The target is SD3-1 (SD31), a G-type lectin S-receptor-like serine/threonine-protein kinase from Arabidopsis thaliana. The site combines a hydrophobic patch, a short helix and several loops, and the binder is an antibody Fv. All structures and binding effects described here are computed, not measured.

Target sequence: EIQLGSKLVVGENTLWVSNNGDFALGFFNPPGLLNRFSIGIWFNSNSIPYDQRKVVWVAGAGVVVSDNSSYFELTRNGELVLFDSLLGVPVWNSKTNRFSVSSALLRDDGNLVLLKDREEIVWQSFG

Starting design: VH: QVQLQESGPGLVKPSQTLSLTCSFSGFSLSTRGYYVGWIRQPSGKGLEWLAYIYYSGYTSYNPSLKSRLTISKDTSKNQVSLKITSVTAADTAVYFCARVRYDWFRGYTAMDVWGQGTLVTVSS VL: DIQMTQSTSSLSASVGDRVTITCRASQSISNYLSWYQQKPGKAVKLLIYDASNLETGVPSRFSGSGSGTDYTLTISSLQQEDFATYFCQQYDNYPLTFGQGTKLEIK

Structure prediction before any mutation:
């Protein structure tokens, strides 16, 4: 379960992983782009190279950030935010800052959900 | 040990198609982590990137030459080929192939191993 | 297109000298820069990637620095085998582009 204030940063190779380990969410470089990074969810198998793993969701329909200090955060206001540190602006957010989000969960079906009271889904990636 | 070696015709007449082959060993394009690309250097001039190909078949081309370039691979032979159509004297150069590092998390980084180059002269 | 400029085309130095070679990009390239060594009849050799990271097997007398648009390759104590041509290359955006080269010659 992903707590408020949790953050992923380009280049740190940290991931949010589903409970059973089958899915991961993190930054990746979309093939064909030079040093531009998206947040995506992919099937997480040790037997399949990362760039052969199917990406099942990408934040903001593939919006990118351009700097290795850029980050993806579940803010204390309950909002998922993709921030480009070079430009100094958010490039995408979930628009959930008033939904009383208590946490996020990457479910074992690959769906990223935002939860109220740790149980009620108030936003989901498969929307 | 990683090695790349270019082979080509040496001499090509104007308007013809130039075909180059990069044969490599010590790594494979059957798995991730690398592109193979082509760079050229006309005599007394700087280096010019032409194209690269990823193990997946993804390709990228220098936009100034894209209409004349085709890059392809034969993974079973550890070979990458480049074709340049409608050549002119401006295509006279030493042609290099090089391995390019790619990482899913960090992206493109460097041309870490190069071939020694092969001279191609376009002359009537 | 991002232009890479090495303002010095040729540089003379003696064994033991500290040498700096500069490279300027026409726009910020966020440290997506590599340095290469080219000798006649030899394969081009990667020295530095990501502006400052020393490639495995490259002697520690080589170092890279810089940020934004201005980058430097330094050889702290020049050796006989270091006389060569040095190129920078950016990989921030397409097309991939190289500096014109700086030839390092014996003084």
């Amino acid at each position: 379960e992903i707590q408020l204030g949790s953050k992923l940063v380009v280049g740190e190779n940290t991931l949010w992983v589903s409970n059973n380990g089958d899915f991961a969410l993190g930054f990746f470089n979309p093939p064909g782009l030079l040093n531009r990074f998206s947040i995506g969810i992919w099937f997480n198998s040790n037997s399949i190279p990362y760039d052969q793993r199917k990406v099942v969701w990408v934040a903001g329909a593939g919006v990118v950030v351009s700097d290795n200090s850029s980050y993806f955060e579940l803010t204390r206001n309950g909002e998922l935010v993709l921030f480009d540190s070079l430009l100094g602006v958010p490039v995408w957010n979930s628009k959930t800052n008033r939904f009383s989000v208590s946490s996020a969960l990457l479910r074992d079906d690959g769906n990223l959900v935002l939860l109220k009271d740790r149980e009620e889904i108030v936003w989901q990636s498969f929307g | 040990q990683v090695q790349l070696q270019e082979s080509g015709p040496g001499l090509v007449k104007p308007s013809q198609t130039l075909s180059l082959t990069c044969s490599f060993s010590g790594f494979s394009l059957s798995t991730r982590g690398y592109y193979v690309g082509w760079i050229r250097q006309p005599s007394g001039k700087g280096l010019e990137w032409l194209a690269y190909i990823y193990y997946s078949g993804y390709t990228s081309y220098n936009p100034s030459l894209k209409s004349r370039l085709t890059i392809s691979k034969d993974t079973s032979k550890n070979q990458v080929s480049l074709k340049i159509t409608s050549v002119t004297a401006a295509d006279t150069a030493v042609y290099f192939c090089a391995r390019v590092r790619y990482d899913w998390f960090r992206g493109y980084t460097a041309m870490d191993v190069w071939g020694q180059g092969t001279l191609v002269t376009v002359s009537s | 297109d991002i232009q890479m400029t090495q303002s010095t085309s040729s540089l003379s130095a003696s064994v033991g000298d500290r040498v700096t070679i500069t490279c300027r990009a026409s726009q910020s390239i966020s440290n997506y820069l590599s340095w290469y060594q080219q000798k006649p009849g030899k394969a081009v050799k990667l020295l530095i990637y990501d502006a400052s990271n020393l490639e495995t097997g490259v002697p520690s007398r080589f170092s890279g620095s810089g940020s934004g648009t201005d980058y430097t390759l330094t050889i702290s104590s020049l050796q006989q085998e270091d006389f060569a041509t040095y190129f920078c290359q950016q990989y921030d955006n397409y097309p991939l582009t190289f500096g014109q080269g700086t030839k390092l010659e014996i003084k």

Numbering is sequential along each chain. Antibody residues are marked VH or VL, and unmarked residues belong to the target.

Step 1 combines VH R32S, Y52H and S60Y. Of the original residues, only VH Arg32 has a steady contact, resting against Pro49. The mutations are predicted to make no real difference to binding, and the starting sequence remains the working design. VH Tyr60 hydrogen-bonds to the Gly32 backbone while VH Ser32 only grazes Pro49 and Asp51, so a gain may offset a loss.

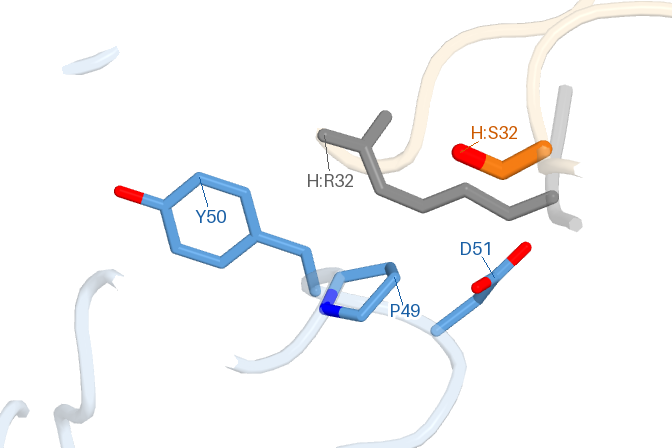
VH R32S beside target Pro49 and Asp51, with the old side chain gray, the new one orange and target residues blue. The close-ups each come from a single predicted structure, whose polar contacts are dashed; the discussion ignores those that don't recur across predictions.

Step 2 pairs VH Y52H with VH Y108W. VH Tyr108 lies against Leu34 and bonds through its backbone to Asn35. Predicted binding weakens, and the pair is dropped. VH Trp108 keeps both contacts and VH His52 makes none, so the contacts do not explain the loss.

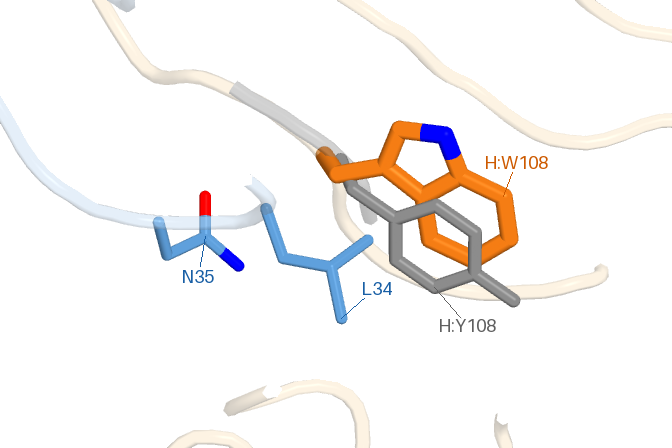
VH Y108W beside target Leu34 and Asn35.

Step 3 makes VH G33R, Y58S and W104V. VH Gly33 has no steady partner, and VH Tyr58 touches Gly32. VH Trp104, in CDR-H3, sits among Phe28, Trp42, Tyr50, Asp51 and Val55 and pairs backbones with Asn29. The modelled interaction suffers badly, and nothing is kept. The antibody can no longer be placed reliably. Valine probably cannot fill the indole's space, though the other mutations may contribute.

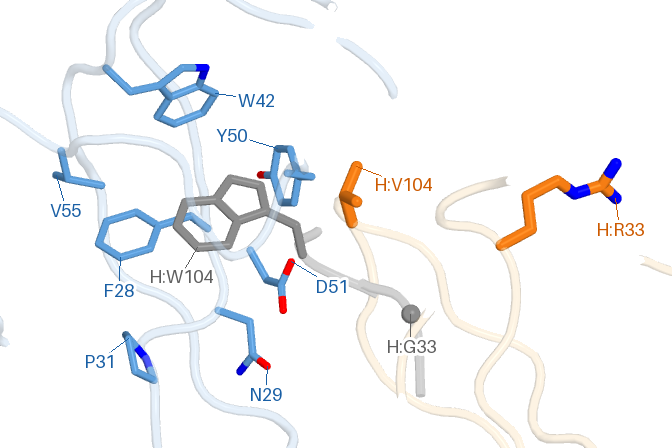
VH W104V and G33R with target Phe28, Trp42, Tyr50 and Asp51.

Step 4 joins VH R32S and S60Y to VH Y58I, replacing the arginine on Pro49, an unengaged serine and the CDR-H2 tyrosine on Gly32. This variant is predicted to bind better and becomes the working design. VH Ser32 hydrogen-bonds to Asp51, VH Tyr60 bonds to the Pro31 backbone and covers Gly32, and VH Ile58 brushes Pro31. The new bonds may help, but the same serine and tyrosine bring no gain in step 1, so context seems to matter.

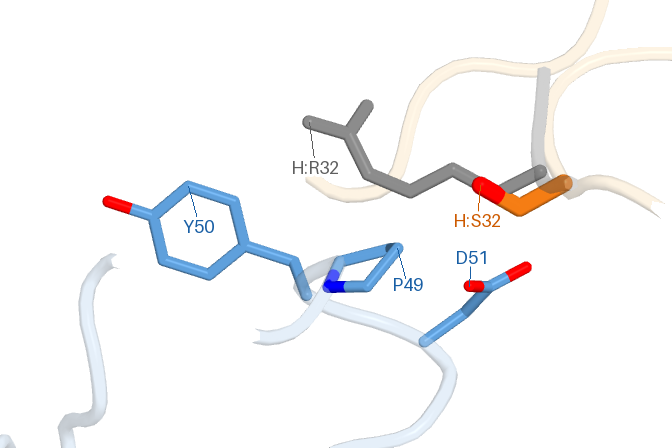
VH R32S near target Pro49, Tyr50 and Asp51.

Step 5 introduces VH Y60Q, VH F105Q and VL Y94M. VH Tyr60 holds Pro31 and Gly32, VH Phe105 nestles against Asn13, Leu15, Trp42 and Tyr50, and VL Tyr94 meets Gly32 and Leu34. Computed affinity falls sharply, so the working design stands. Both glutamines make only glancing contact, and VL Met94 keeps Leu34 but loses the hydrogen bond to Gly32. A polar amide likely suits the hydrophobic patch poorly, although the lost loop bonds may also count.

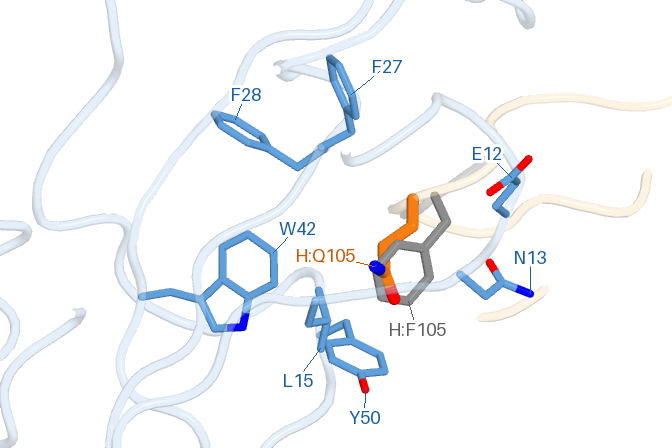
VH F105Q among target Asn13, Leu15, Trp42 and Tyr50.

Step 6 tests VH Y52H alone, where the CDR-H2 tyrosine just reaches Leu34. The variant is expected to be on par with the working design and is not adopted. Histidine makes no lasting contact, suggesting a peripheral position. This variant differs from that of step 1 only by VH Y58I, which indirectly points to a role for the isoleucine in the step 4 gain.

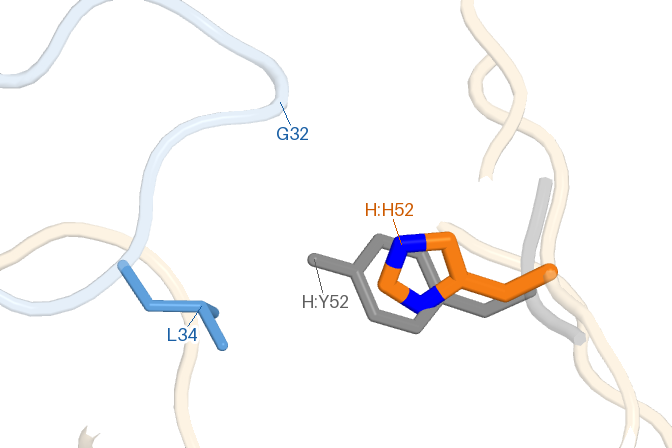
VH Y52H near target Gly32 and Leu34.

Step 7 combines VH W104L with VL Y91V. The tryptophan fills the patch around Phe28, Trp42 and Tyr50, while the CDR-L3 tyrosine skims Leu34 and Asn35. The pair is predicted to make the antibody bind far worse and is discarded. No dependable binding arrangement emerges. Leucine is hydrophobic, so the broad, flat ring may be what matters, though the VL mutation could share the blame.

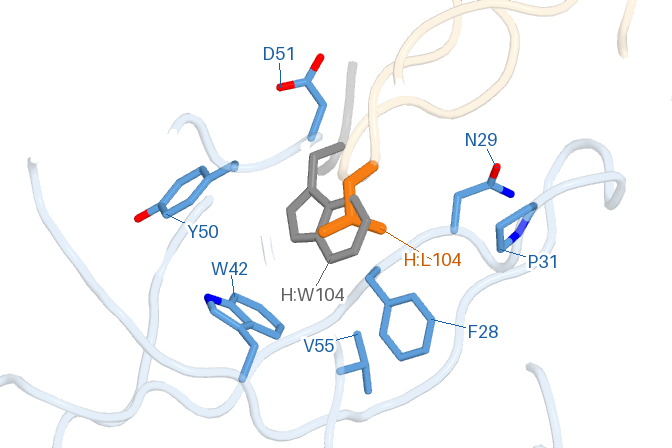
VH W104L with target Phe28, Trp42, Tyr50 and Val55.

Step 8 makes VH Y52H, Y60S and R106Q with VL Y94W. VH Tyr52 grazes Leu34, VH Tyr60 bonds to the Pro31 backbone, VH Arg106 brushes Gly11 and Phe37, and VL Tyr94 engages Gly32 and Leu34. Predicted binding improves, and all four enter the working design. VL Trp94 preserves its predecessor's contacts, while the new VH residues touch little or nothing. VH Ile58 settles onto Pro31, and VH Tyr55 loses its hydrogen bonds to Asp51 and Gln52. Closer nonpolar packing on the proline might help, but the contacts offer no clear explanation.

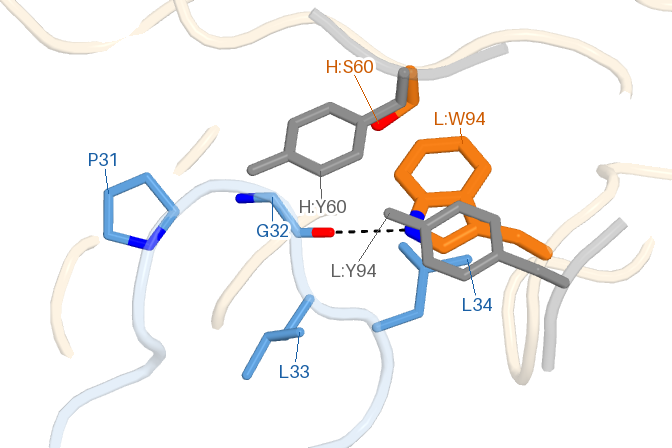
VL Y94W and VH Y60S along target Pro31 to Leu34.

Step 9 brings VH Y55N, I58L, Y102S and F105T. VH Tyr55 leans on Asp51 and VH Ile58 on Pro31. VH Tyr102 bonds to the Asn29 backbone and touches Pro31 and Asp51, while VH Phe105 covers Asn13, Leu15, Trp42 and Tyr50. The computed interaction suffers severely, and the set is rejected. With no trustworthy placement, new contacts cannot be read. Trading three aromatic rings for small polar groups probably removes too much packing surface.

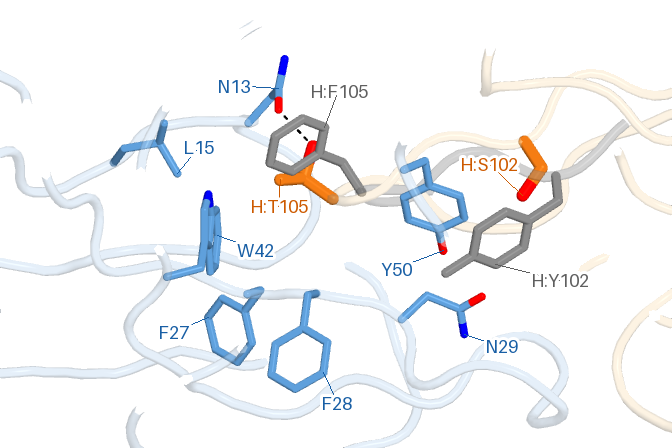
VH F105T and Y102S with target Leu15, Asn29, Trp42 and Tyr50.

Step 10 makes VH S60N and Q106R with VL S34N, D92N and W94Y. Both VH residues touch the target only lightly, and VL Ser34 has no steady contact. VL Asp92 bonds to Asn35, and VL Trp94 meets Gly32 and Leu34. Versus the working design, the variant is predicted to bind slightly better, and all five are carried forward. VH Asn60 bonds to the Gly32 backbone, and VH Arg106 forms a salt bridge with Asp67. VL Asn92 and VL Tyr94 retain the hydrogen bonds at their positions, while VL Asn34 stays unengaged. The added polar contacts plausibly help, although the arginine lacks this bridge in earlier designs.

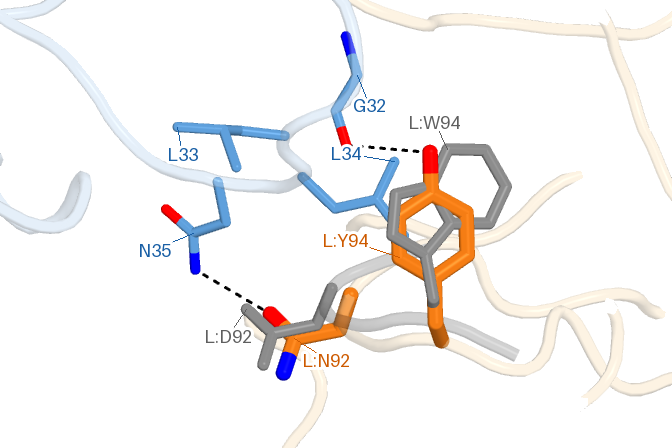
VL W94Y and D92N beside target Gly32, Leu34 and Asn35.

Step 11 tries VH G33N, VH V100I and VL N34S. Only VH Gly33, in CDR-H1, has a steady contact, a bond from its backbone to Asp51. Modelled affinity holds steady, and the working design is unchanged. VH Asn33 keeps that bond, presumably because it needs no particular side chain, and the other two remain off the interface.

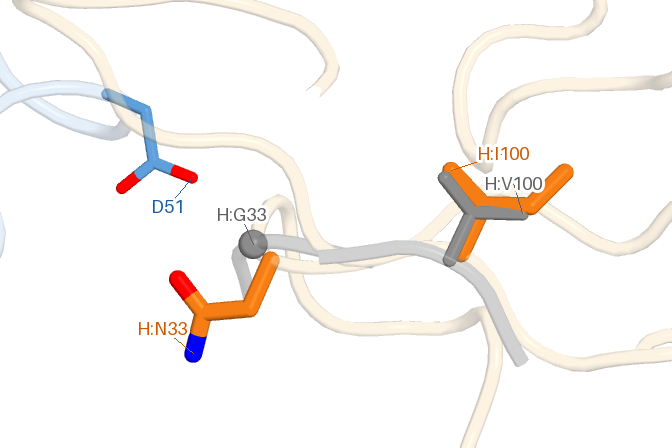
VH G33N and V100I with target Asp51.

Step 12 combines VH N60L, Y102N and W104I. The old residues bond to the target backbone, the first at Gly32 and the others at Asn29, and the tryptophan also spans the hydrophobic patch. The variant is expected to be a far poorer binder and is set aside. All three bonds disappear: VH Leu60 simply rests on Gly32, VH Asn102 hardly reaches Asn29, and VH Ile104 retains only Tyr50. Lost aromatic packing is again a likely cause, though it is not isolated.

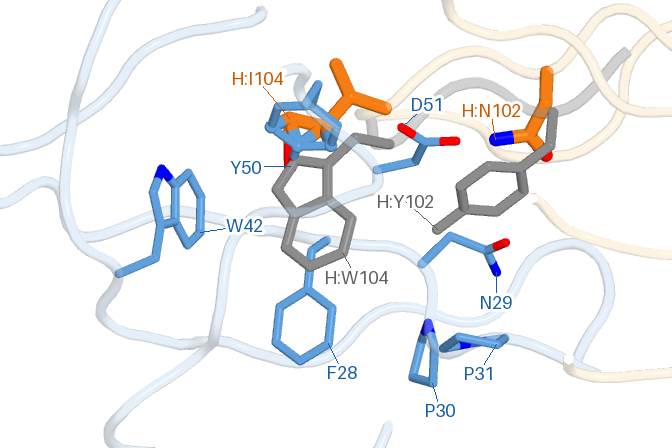
VH W104I and Y102N with target Phe28, Asn29, Trp42 and Tyr50.

Step 13 makes VH Y35W, VH V100I and VL N34S. VH Tyr35, in CDR-H1, bonds to the Gly32 backbone, and the others have no steady partner. The mutations leave predicted binding about the same and are not kept. VH Trp35 lies against Pro31 and Gly32, so packing may compensate for the missing hydroxyl.

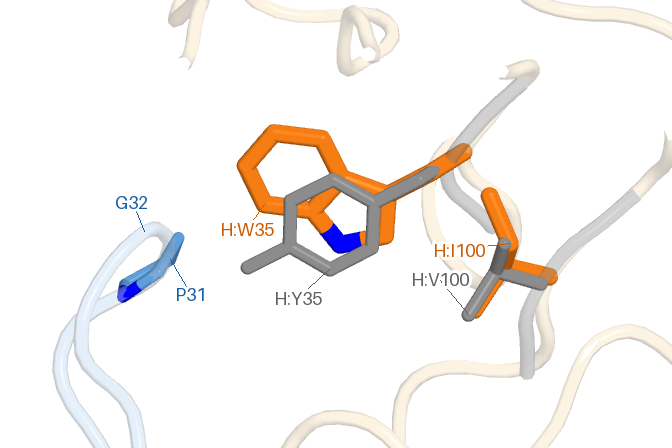
VH Y35W and V100I with target Pro31 and Gly32.

Step 14 introduces VH G37S with VL S30T and N34S, all at positions lacking steady target contact. Computed binding is essentially unchanged, and the working design stays. Of the three, only VL Thr30 reaches the target, through a hydrogen bond to Asn35 that may gain little over bonding to water.

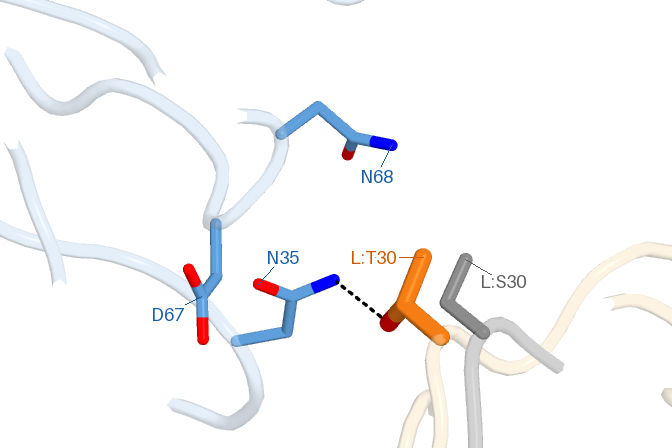
VL S30T near target Asn35, Asp67 and Asn68.

The best design is that of step 10, with a confidently modelled interface and far better predicted binding than the start. Its net mutations are VH R32S, Y52H, Y58I and S60N, and VL S34N and D92N.

Final design: VH: QVQLQESGPGLVKPSQTLSLTCSFSGFSLSTSGYYVGWIRQPSGKGLEWLAHIYYSGITNYNPSLKSRLTISKDTSKNQVSLKITSVTAADTAVYFCARVRYDWFRGYTAMDVWGQGTLVTVSS VL: DIQMTQSTSSLSASVGDRVTITCRASQSISNYLNWYQQKPGKAVKLLIYDASNLETGVPSRFSGSGSGTDYTLTISSLQQEDFATYFCQQYNNYPLTFGQGTKLEIK

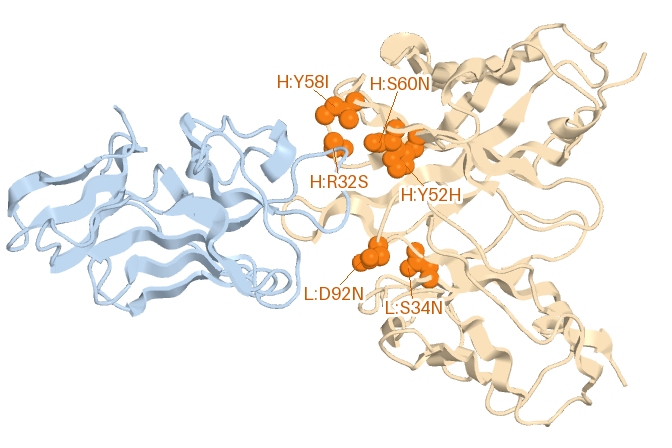
The final complex, with the target pale blue, the binder pale orange and side chains that differ from the start as orange spheres.

The predictions favor an aromatic CDR-H3 core: VH Trp104 on Phe28, Trp42, Tyr50 and Val55, VH Phe105 on Leu15, Trp42 and Tyr50, and VH Tyr102 at Asn29. Smaller aliphatic or polar replacements are best avoided. Every large predicted loss removes VH Trp104 or VH Phe105, though always alongside other mutations.

Around that core, the predictions favor nonpolar packing on Pro31 and Leu34, supplied by VH Ile58, VH Tyr108 and an aromatic ring at VL position 94. They also favor polar partners for the Gly32 backbone, Asn35 and Asp51, such as VH Asn60, VL Asn92 and VH Tyr54, with VH Arg106 possibly helping at Asp67. Tryptophan at VH position 108 warrants caution, while the mutations tried at VH positions 37, 52 and 100 and VL position 34 show no predicted benefit of their own.